# Reading the interface of a minibinder for a Nostoc repeat protein

The target is a tetratricopeptide repeat protein from the cyanobacterium Nostoc, or possibly one domain of it. The binding site is a mostly helical surface that mixes aromatic and aliphatic side chains with polar and charged ones.

Target sequence: MAIRLTDTPKVPTLTAEDFFNQGLDKQKKGDLQGAITAYTEAIRLNPNFAPAYYNRGVVRTELGDKKGAITDLQQAADIFKQQGKIEDYQKALEIINQLQK

The binder has 71 residues and meets this site with its second and third helices.

Starting binder: MEKLIKELKKLLKKLKENDEEGSWAFENAEIALNLFRKSGKGGDEKKKEKILRMIIIAIELYFDMREEEKQ

A model of the two together, with the target as the first chain:
Amino acid sequence: MAIRLTDTPKVPTLTAEDFFNQGLDKQKKGDLQGAITAYTEAIRLNPNFAPAYYNRGVVRTELGDKKGAITDLQQAADIFKQQGKIEDYQKALEIINQLQK
Amino acid sequence: MEKLIKELKKLLKKLKENDEEGSWAFENAEIALNLFRKSGKGGDEKKKEKILRMIIIAIELYFDMREEEKQ
């Protein structure tokens, strides 16, 4: 048989953004635990995807999980800082401060 | 609260004007509107205000990310 090429067809796979969008849909429908699961999958696929951390923090705030929300917002802030997005970093820090009160 | 909802509506208008109705920022805006509309008298007003502020910031983050992509 002919030599197999190293370029394989790209199989449609769910991206981090796809799982993030699933999390948004679940959050909108009130399925907060399902939203957390979806955002967690988005993070697993792209550990530098700040929006997934940020929105998981929003859901955790809705659930009363203040410590979990702060952990997620700190990670989002760290990512913004690494990217040089200082205004976004400062916005995340402000929310963390408000949650700690 | 009224100032945050006014800001949210302004951001929603901007999203529609830029054909961003399919974006995650638009979904975040819908989540915030649903939270406000489902606000019964039994809800924690301070908690709702914090969540609205968090969502408004998420939408602003989306616009910042889109500006980076435009180059």

All structures and outcomes here come from a computational model, so they are plausible predictions that no experiment has checked. Each mutant is built from and compared with the best design so far, called the reference. Mutations always refer to the binder.

## N28H

The binder's Asn28, in helix 2, hydrogen-bonds to the target's Asn55. Imagine a binder that differs only by N28H. How would its affinity compare?

Prediction: Lower affinity than the reference.

The model cannot place this mutant reliably. Histidine's bulkier ring may not fit where the small amide makes its hydrogen bond.

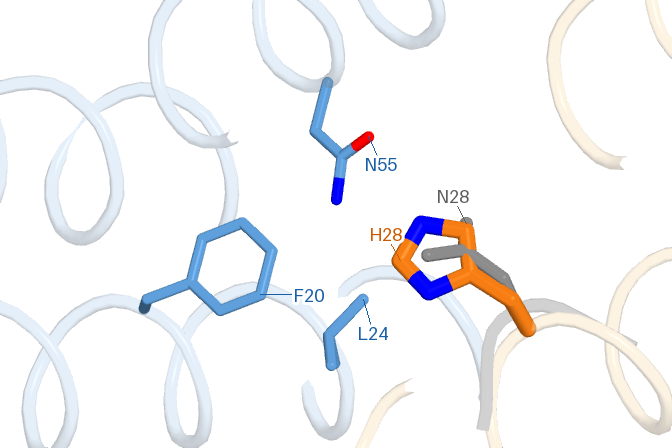
N28H with the target's Phe20, Leu24 and Asn55, showing the old side chain in gray, the new one in orange and target residues in blue. Dashes in these pictures mark polar contacts in a single prediction; some don't hold up in repeat predictions, and the text doesn't count them.

## E27Q and E60I

The binder's Glu27 rests on the target's Leu24 and forms a salt bridge with its Lys28. In helix 3, Glu60 pairs with the target's Lys91. How would E27Q and E60I change the interaction?

Prediction: They would weaken it greatly.

No dependable bound structure emerges. Both replacements are neutral and cannot form salt bridges, which may matter, though their separate effects are unknown.

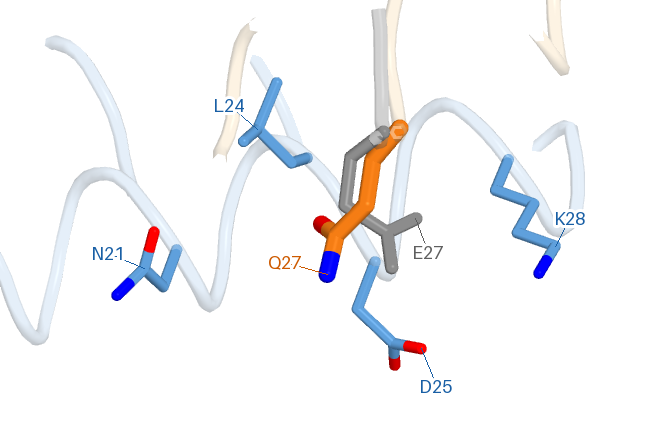
E27Q with the target's Asn21, Leu24, Asp25 and Lys28.

## M54V and L61M

The binder's Met54 nestles among the target's Tyr54, Val58, Thr61, Leu73 and Ile95. Further along helix 3, Leu61 touches the target's Tyr54, Phe80 and Asp88. What consequence do M54V and L61M have for binding?

Prediction: Binding becomes weaker.

The binder's placement is again uncertain. Short, branched valine probably cannot fill the space that methionine occupies, but L61M could also contribute.

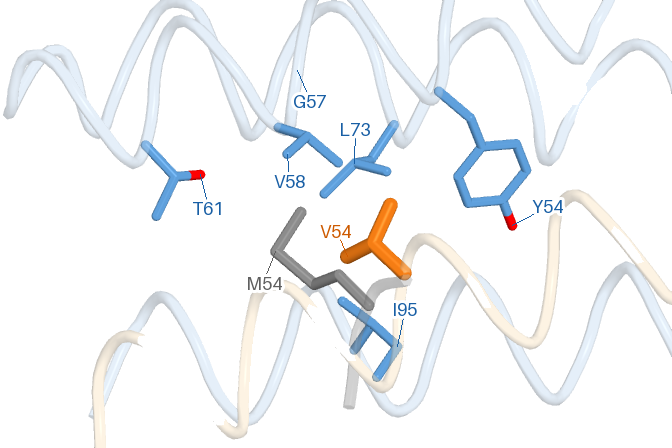
M54V with the target's Tyr54, Gly57, Val58, Thr61, Leu73 and Ile95.

## E27K

The binder's Glu27 lies against the target's Leu24 and pairs with its Lys28. Does reversing the charge with E27K give the target a stronger partner?

Prediction: Yes, a much stronger one.

Lys27 still touches the target's Leu24, and now meets its Asn21 and forms a salt bridge with its Asp25. Elsewhere, the binder's Trp24, Lys50 and Ile51 gain contacts with the target's Glu17, Leu99 and Val58, respectively. Pairing with Asp25 seems to seat the whole binder better. This mutant becomes the reference.

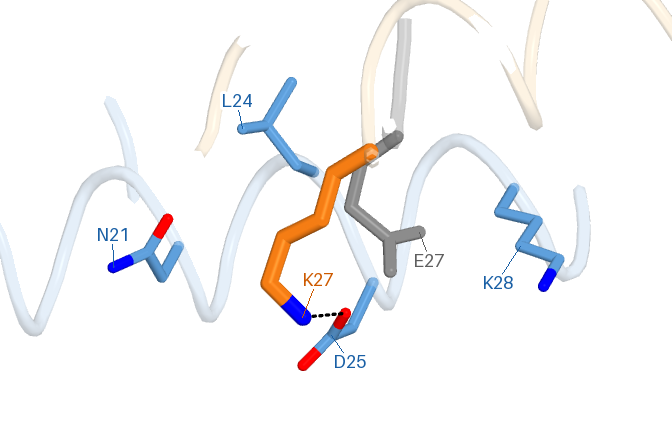
E27K with the target's Asn21, Leu24, Asp25 and Lys28.

## M65A and E68M

Near the end of helix 3, the binder's Met65 touches the target's Pro51, and Glu68 forms a salt bridge with the target's Lys85. Is binding impaired by M65A and E68M?

Prediction: Yes, it is impaired.

Ala65 only grazes the target's Lys85, and Met68 finds no lasting partner. Losing the nonpolar contact, the charge pair or both probably loosens this end of the helix.

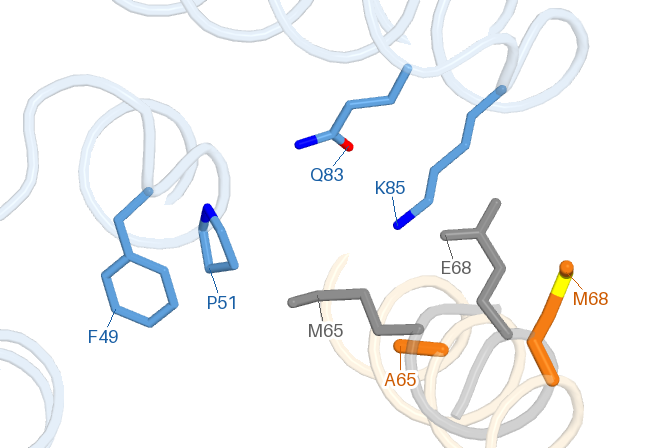
M65A and E68M with the target's Phe49, Pro51, Gln83 and Lys85.

## I31L and N34Y

In helix 2, the binder's Ile31 sits against the target's Leu24, Gln27 and Lys28, while Asn34 just brushes that lysine. How would binding shift with I31L and N34Y?

Prediction: It would likely weaken a great deal.

Leu31 loses the target's Leu24, Tyr34 adds no substantial contact, and the binder's Glu30 slips off the target's Lys28. Isoleucine's branching may suit this patch better, although the tyrosine could share the blame.

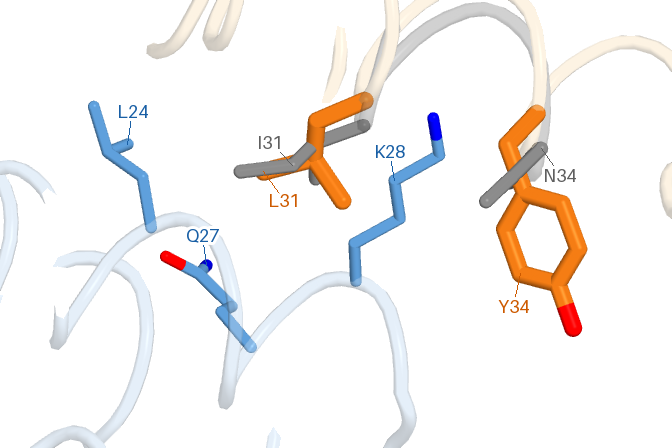
I31L and N34Y with the target's Leu24, Gln27 and Lys28.

## N28S and A58Q

The binder's Asn28 hydrogen-bonds to the target's Asn55, and Ala58 lies against the target's Tyr54. How would the affinity of a version carrying N28S and A58Q compare?

Prediction: Far lower than the reference.

Ser28 only skims the target's Leu24. Gln58 stays on the target's Tyr54 and takes over the bond to its Asn55, but the binder's Ile51 loses the target's Val58 and Thr61. Serine is probably too short, and glutamine may nudge helix 3 out of position.

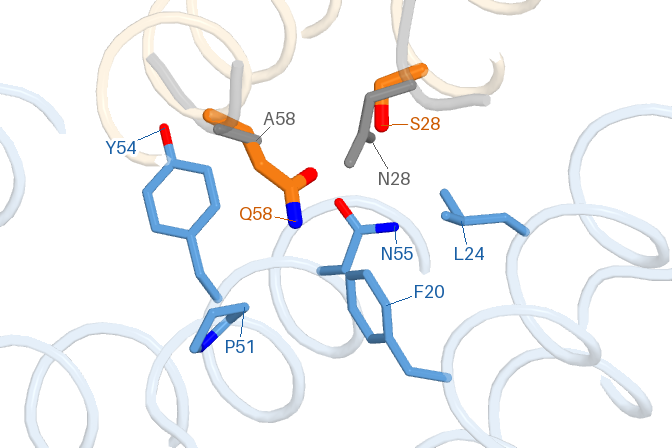
A58Q and N28S with the target's Phe20, Leu24, Pro51, Tyr54 and Asn55.

## M54F and A58G

The binder's Met54 fills the pocket lined by the target's Val58, Thr61, Leu73 and Ile95, while Ala58 touches the target's Tyr54. What would M54F and A58G do to the interaction?

Prediction: They would weaken it sharply.

Phe54 keeps the pocket contacts and also touches the target's Tyr54 and Gly57, while the backbone of Gly58 hydrogen-bonds to that tyrosine. In helix 2, however, Trp24 loses the target's Glu17, and Lys27 loses the target's Asn21 and Asp25. The rigid ring may shift the binder, or glycine may destabilize its helix.

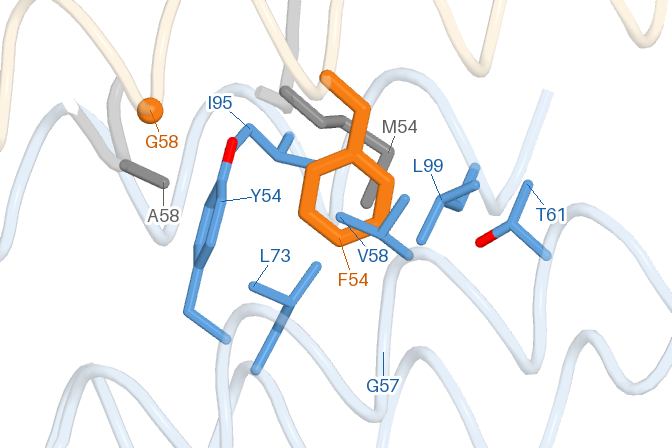
M54F and A58G with the target's Tyr54, Gly57, Val58, Thr61, Leu73, Ile95 and Leu99.

## I51A and M54F

The binder's Ile51 covers the target's Val58, Thr61 and Glu62, beside the pocket holding Met54 of the same helix. What follows for binding from I51A and M54F?

Prediction: Binding becomes much weaker.

The model finds no convincing arrangement. Both M54F mutants fare badly, casting suspicion on phenylalanine, but neither tests it alone, and alanine also removes nonpolar surface.

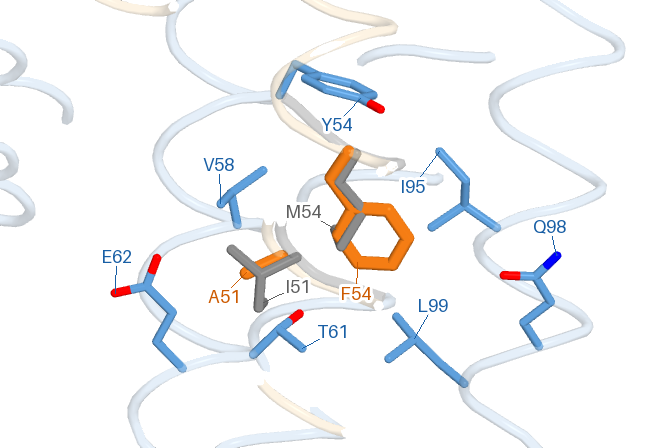
M54F and I51A with the target's Tyr54, Val58, Thr61, Glu62, Ile95, Gln98 and Leu99.

## K27N and I51K

The binder's Lys27 touches the target's Asn21 and Leu24 and pairs with its Asp25. Ile51 lies over the target's Val58, Thr61 and Glu62. Do K27N and I51K make a stronger partner?

Prediction: No, a far weaker one.

The bound position is too uncertain to read contacts from. Asparagine cannot keep the salt bridge, and lysine puts a charge on a partly nonpolar patch, so either could be costly.

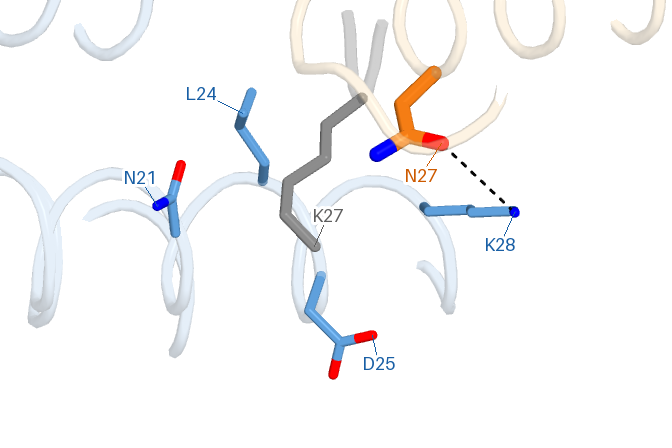
K27N with the target's Asn21, Leu24, Asp25 and Lys28.

## R53E and D64R

In helix 3, the binder's Arg53 makes only glancing contact with the target's Ile95 and Gln98. Asp64 sits against the target's Asp88, which is also negative. Is binding impaired by R53E and D64R?

Prediction: Not at all; it is enhanced.

Arg64 forms salt bridges with the target's Glu87 and Asp88, despite lying near its positive Lys91, and Glu53 settles against the target's Ile95. Turning repulsion into attraction is a plausible explanation, though neither mutation is tested alone. Both carry forward into the new reference.

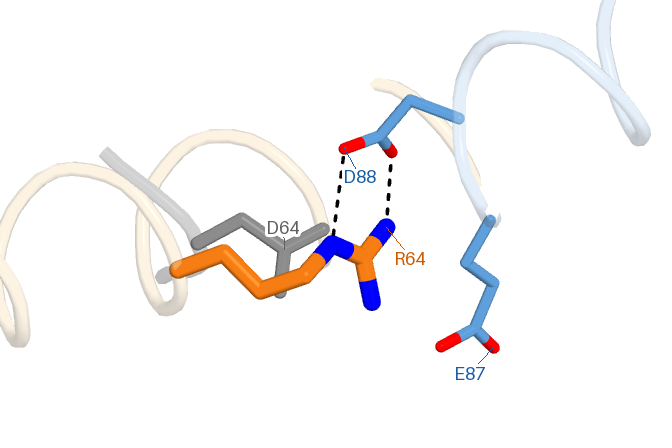
D64R with the target's Glu87 and Asp88.

## K50L

The binder's Lys50, in helix 3, hydrogen-bonds to the target's Gln98 and touches its Leu99. How would binding shift if the binder took on K50L?

Prediction: It would probably strengthen.

Leu50 lies against the target's Ile95, Gln98 and Leu99. Covering this largely nonpolar patch apparently outweighs losing both the hydrogen bond and the contact between the binder's Ile51 and the target's Val58. The reference now includes K50L.

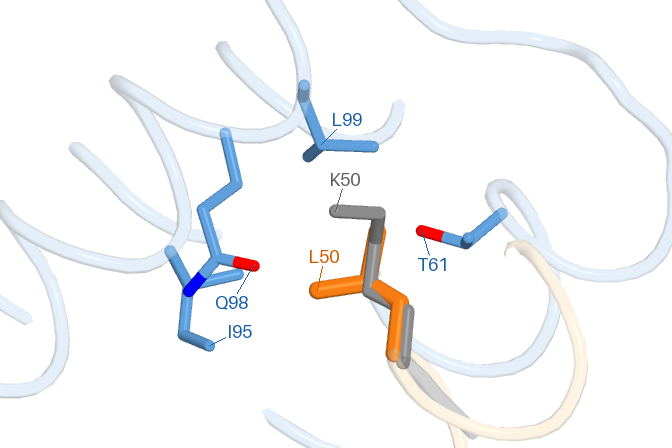
K50L with the target's Thr61, Ile95, Gln98 and Leu99.

## F36V and L61I

The binder's Phe36, in helix 2, has no consistent contact with the target, while Leu61 touches the target's Phe80 and Asp88. How would affinity compare with F36V and L61I in place?

Prediction: Higher than the reference.

Ile61 keeps those neighbors and adds the target's Tyr54. The binder's Ile55 and Glu68 also gain contacts with the target's Val58 and Lys85, respectively. Isoleucine may fit more snugly, but Val36, though still off the interface, could act through the binder's fold. This mutant becomes the reference.

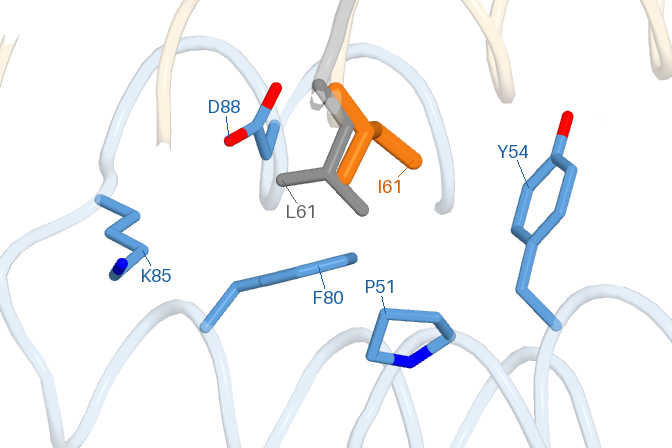
L61I with the target's Pro51, Tyr54, Phe80, Lys85 and Asp88.

## W24P

The binder's Trp24, in helix 2, spans the target's Glu17, Phe20 and Pro51. How would W24P change the interaction?

Prediction: It would weaken it.

Pro24 touches the target's Phe20 and Leu24 but no longer its Glu17 or Pro51. The binder's Lys27 also loses the target's Asn21, and Met54 stops nestling against the target's Tyr54. Proline probably offers too little surface and may distort the helix.

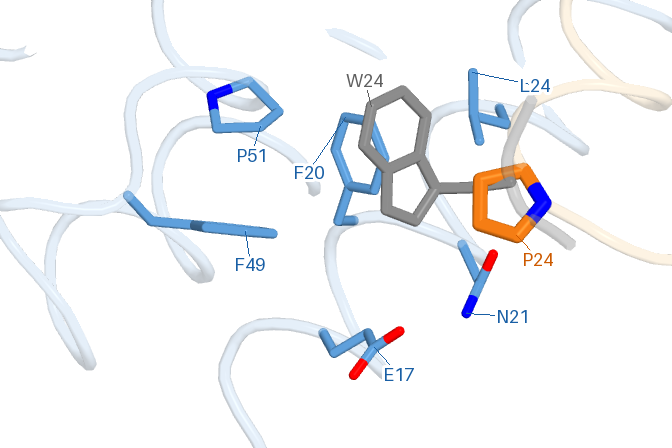
W24P with the target's Glu17, Phe20, Asn21, Leu24, Phe49 and Pro51.

## W24R and E53S

The binder's Trp24 covers the target's Glu17, Phe20 and Pro51, while Glu53 touches the target's Ile95 and hydrogen-bonds to its Gln98. What consequence do W24R and E53S have?

Prediction: Binding becomes weaker.

Arg24 forms a salt bridge with the target's Glu17 and keeps its Phe20, but loses its Pro51. Ser53 makes no stable contact. A charge pair may be a poor trade for tryptophan's broad ring, though the shorter serine could also explain the decline.

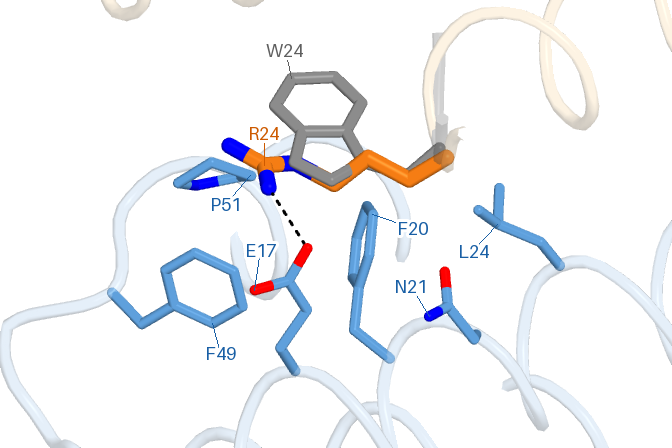
W24R with the target's Glu17, Phe20, Asn21, Leu24, Phe49 and Pro51.

## N34H and R64M

The binder's Asn34 now hydrogen-bonds to the backbone of the target's Lys28, and Arg64 pairs with the target's Glu87 and Asp88. Do N34H and R64M give the target a stronger partner?

Prediction: No, a much weaker one.

His34 only brushes the target's Lys28, and Met64 touches the acidic residues without balancing their charge. The lost polar interactions probably outweigh a regained salt bridge between the binder's Glu60 and the target's Lys91.

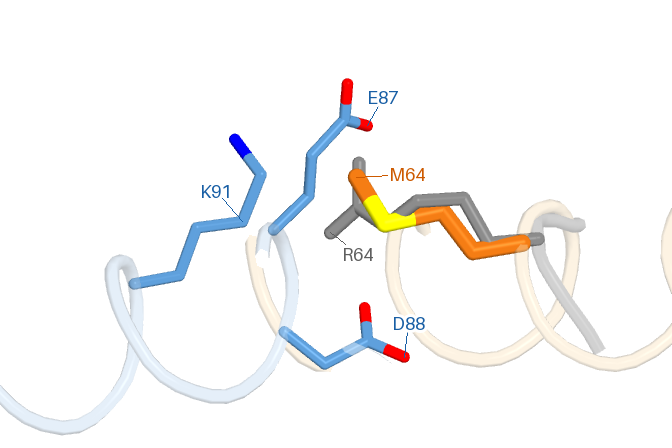
R64M with the target's Glu87, Asp88 and Lys91.

## The resulting design

The best design overall carries E27K, F36V, K50L, R53E, L61I and D64R. Its interface is modelled with confidence, and it is predicted to bind far better than the starting binder.

Final binder: MEKLIKELKKLLKKLKENDEEGSWAFKNAEIALNLVRKSGKGGDEKKKELILEMIIIAIEIYFRMREEEKQ

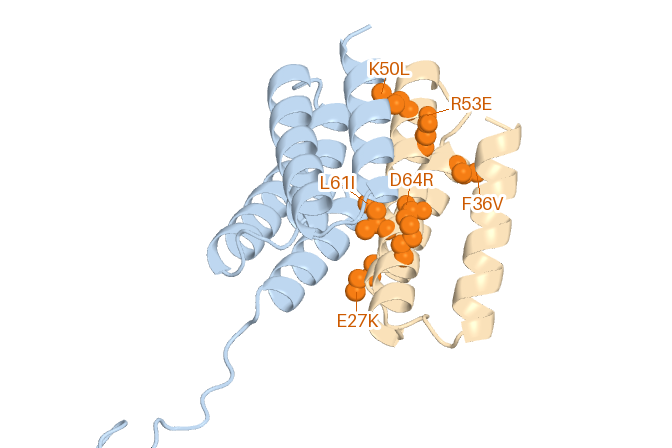
The final complex, with the target in pale blue, the binder in pale orange and side chains that differ from the start as orange spheres.

## What this target wants

The predictions favor a nonpolar face on the binder's helix 3: flexible Met54 in the pocket, Leu50 by the target's Leu99, and Ile51, Ile57, small Ala58, Ile61 and Met65 along the surface around the target's Val58, Tyr54 and Pro51. On helix 2, they favor the broad ring of Trp24, branched Ile31, and compact hydrogen-bonding amides at positions 28 and 34.

Around this core, they favor matched charges: the binder's Lys27 for the target's Asp25, Arg64 for its Glu87 and Asp88, and Glu68 for its Lys85.

They disfavor proline at binder position 24 and histidine at 28. Less certainly, since these mutations come in pairs, they argue against resizing residues 54 and 58, replacing Ile51 with a small or charged residue, or removing the positive charge at 27 or 64.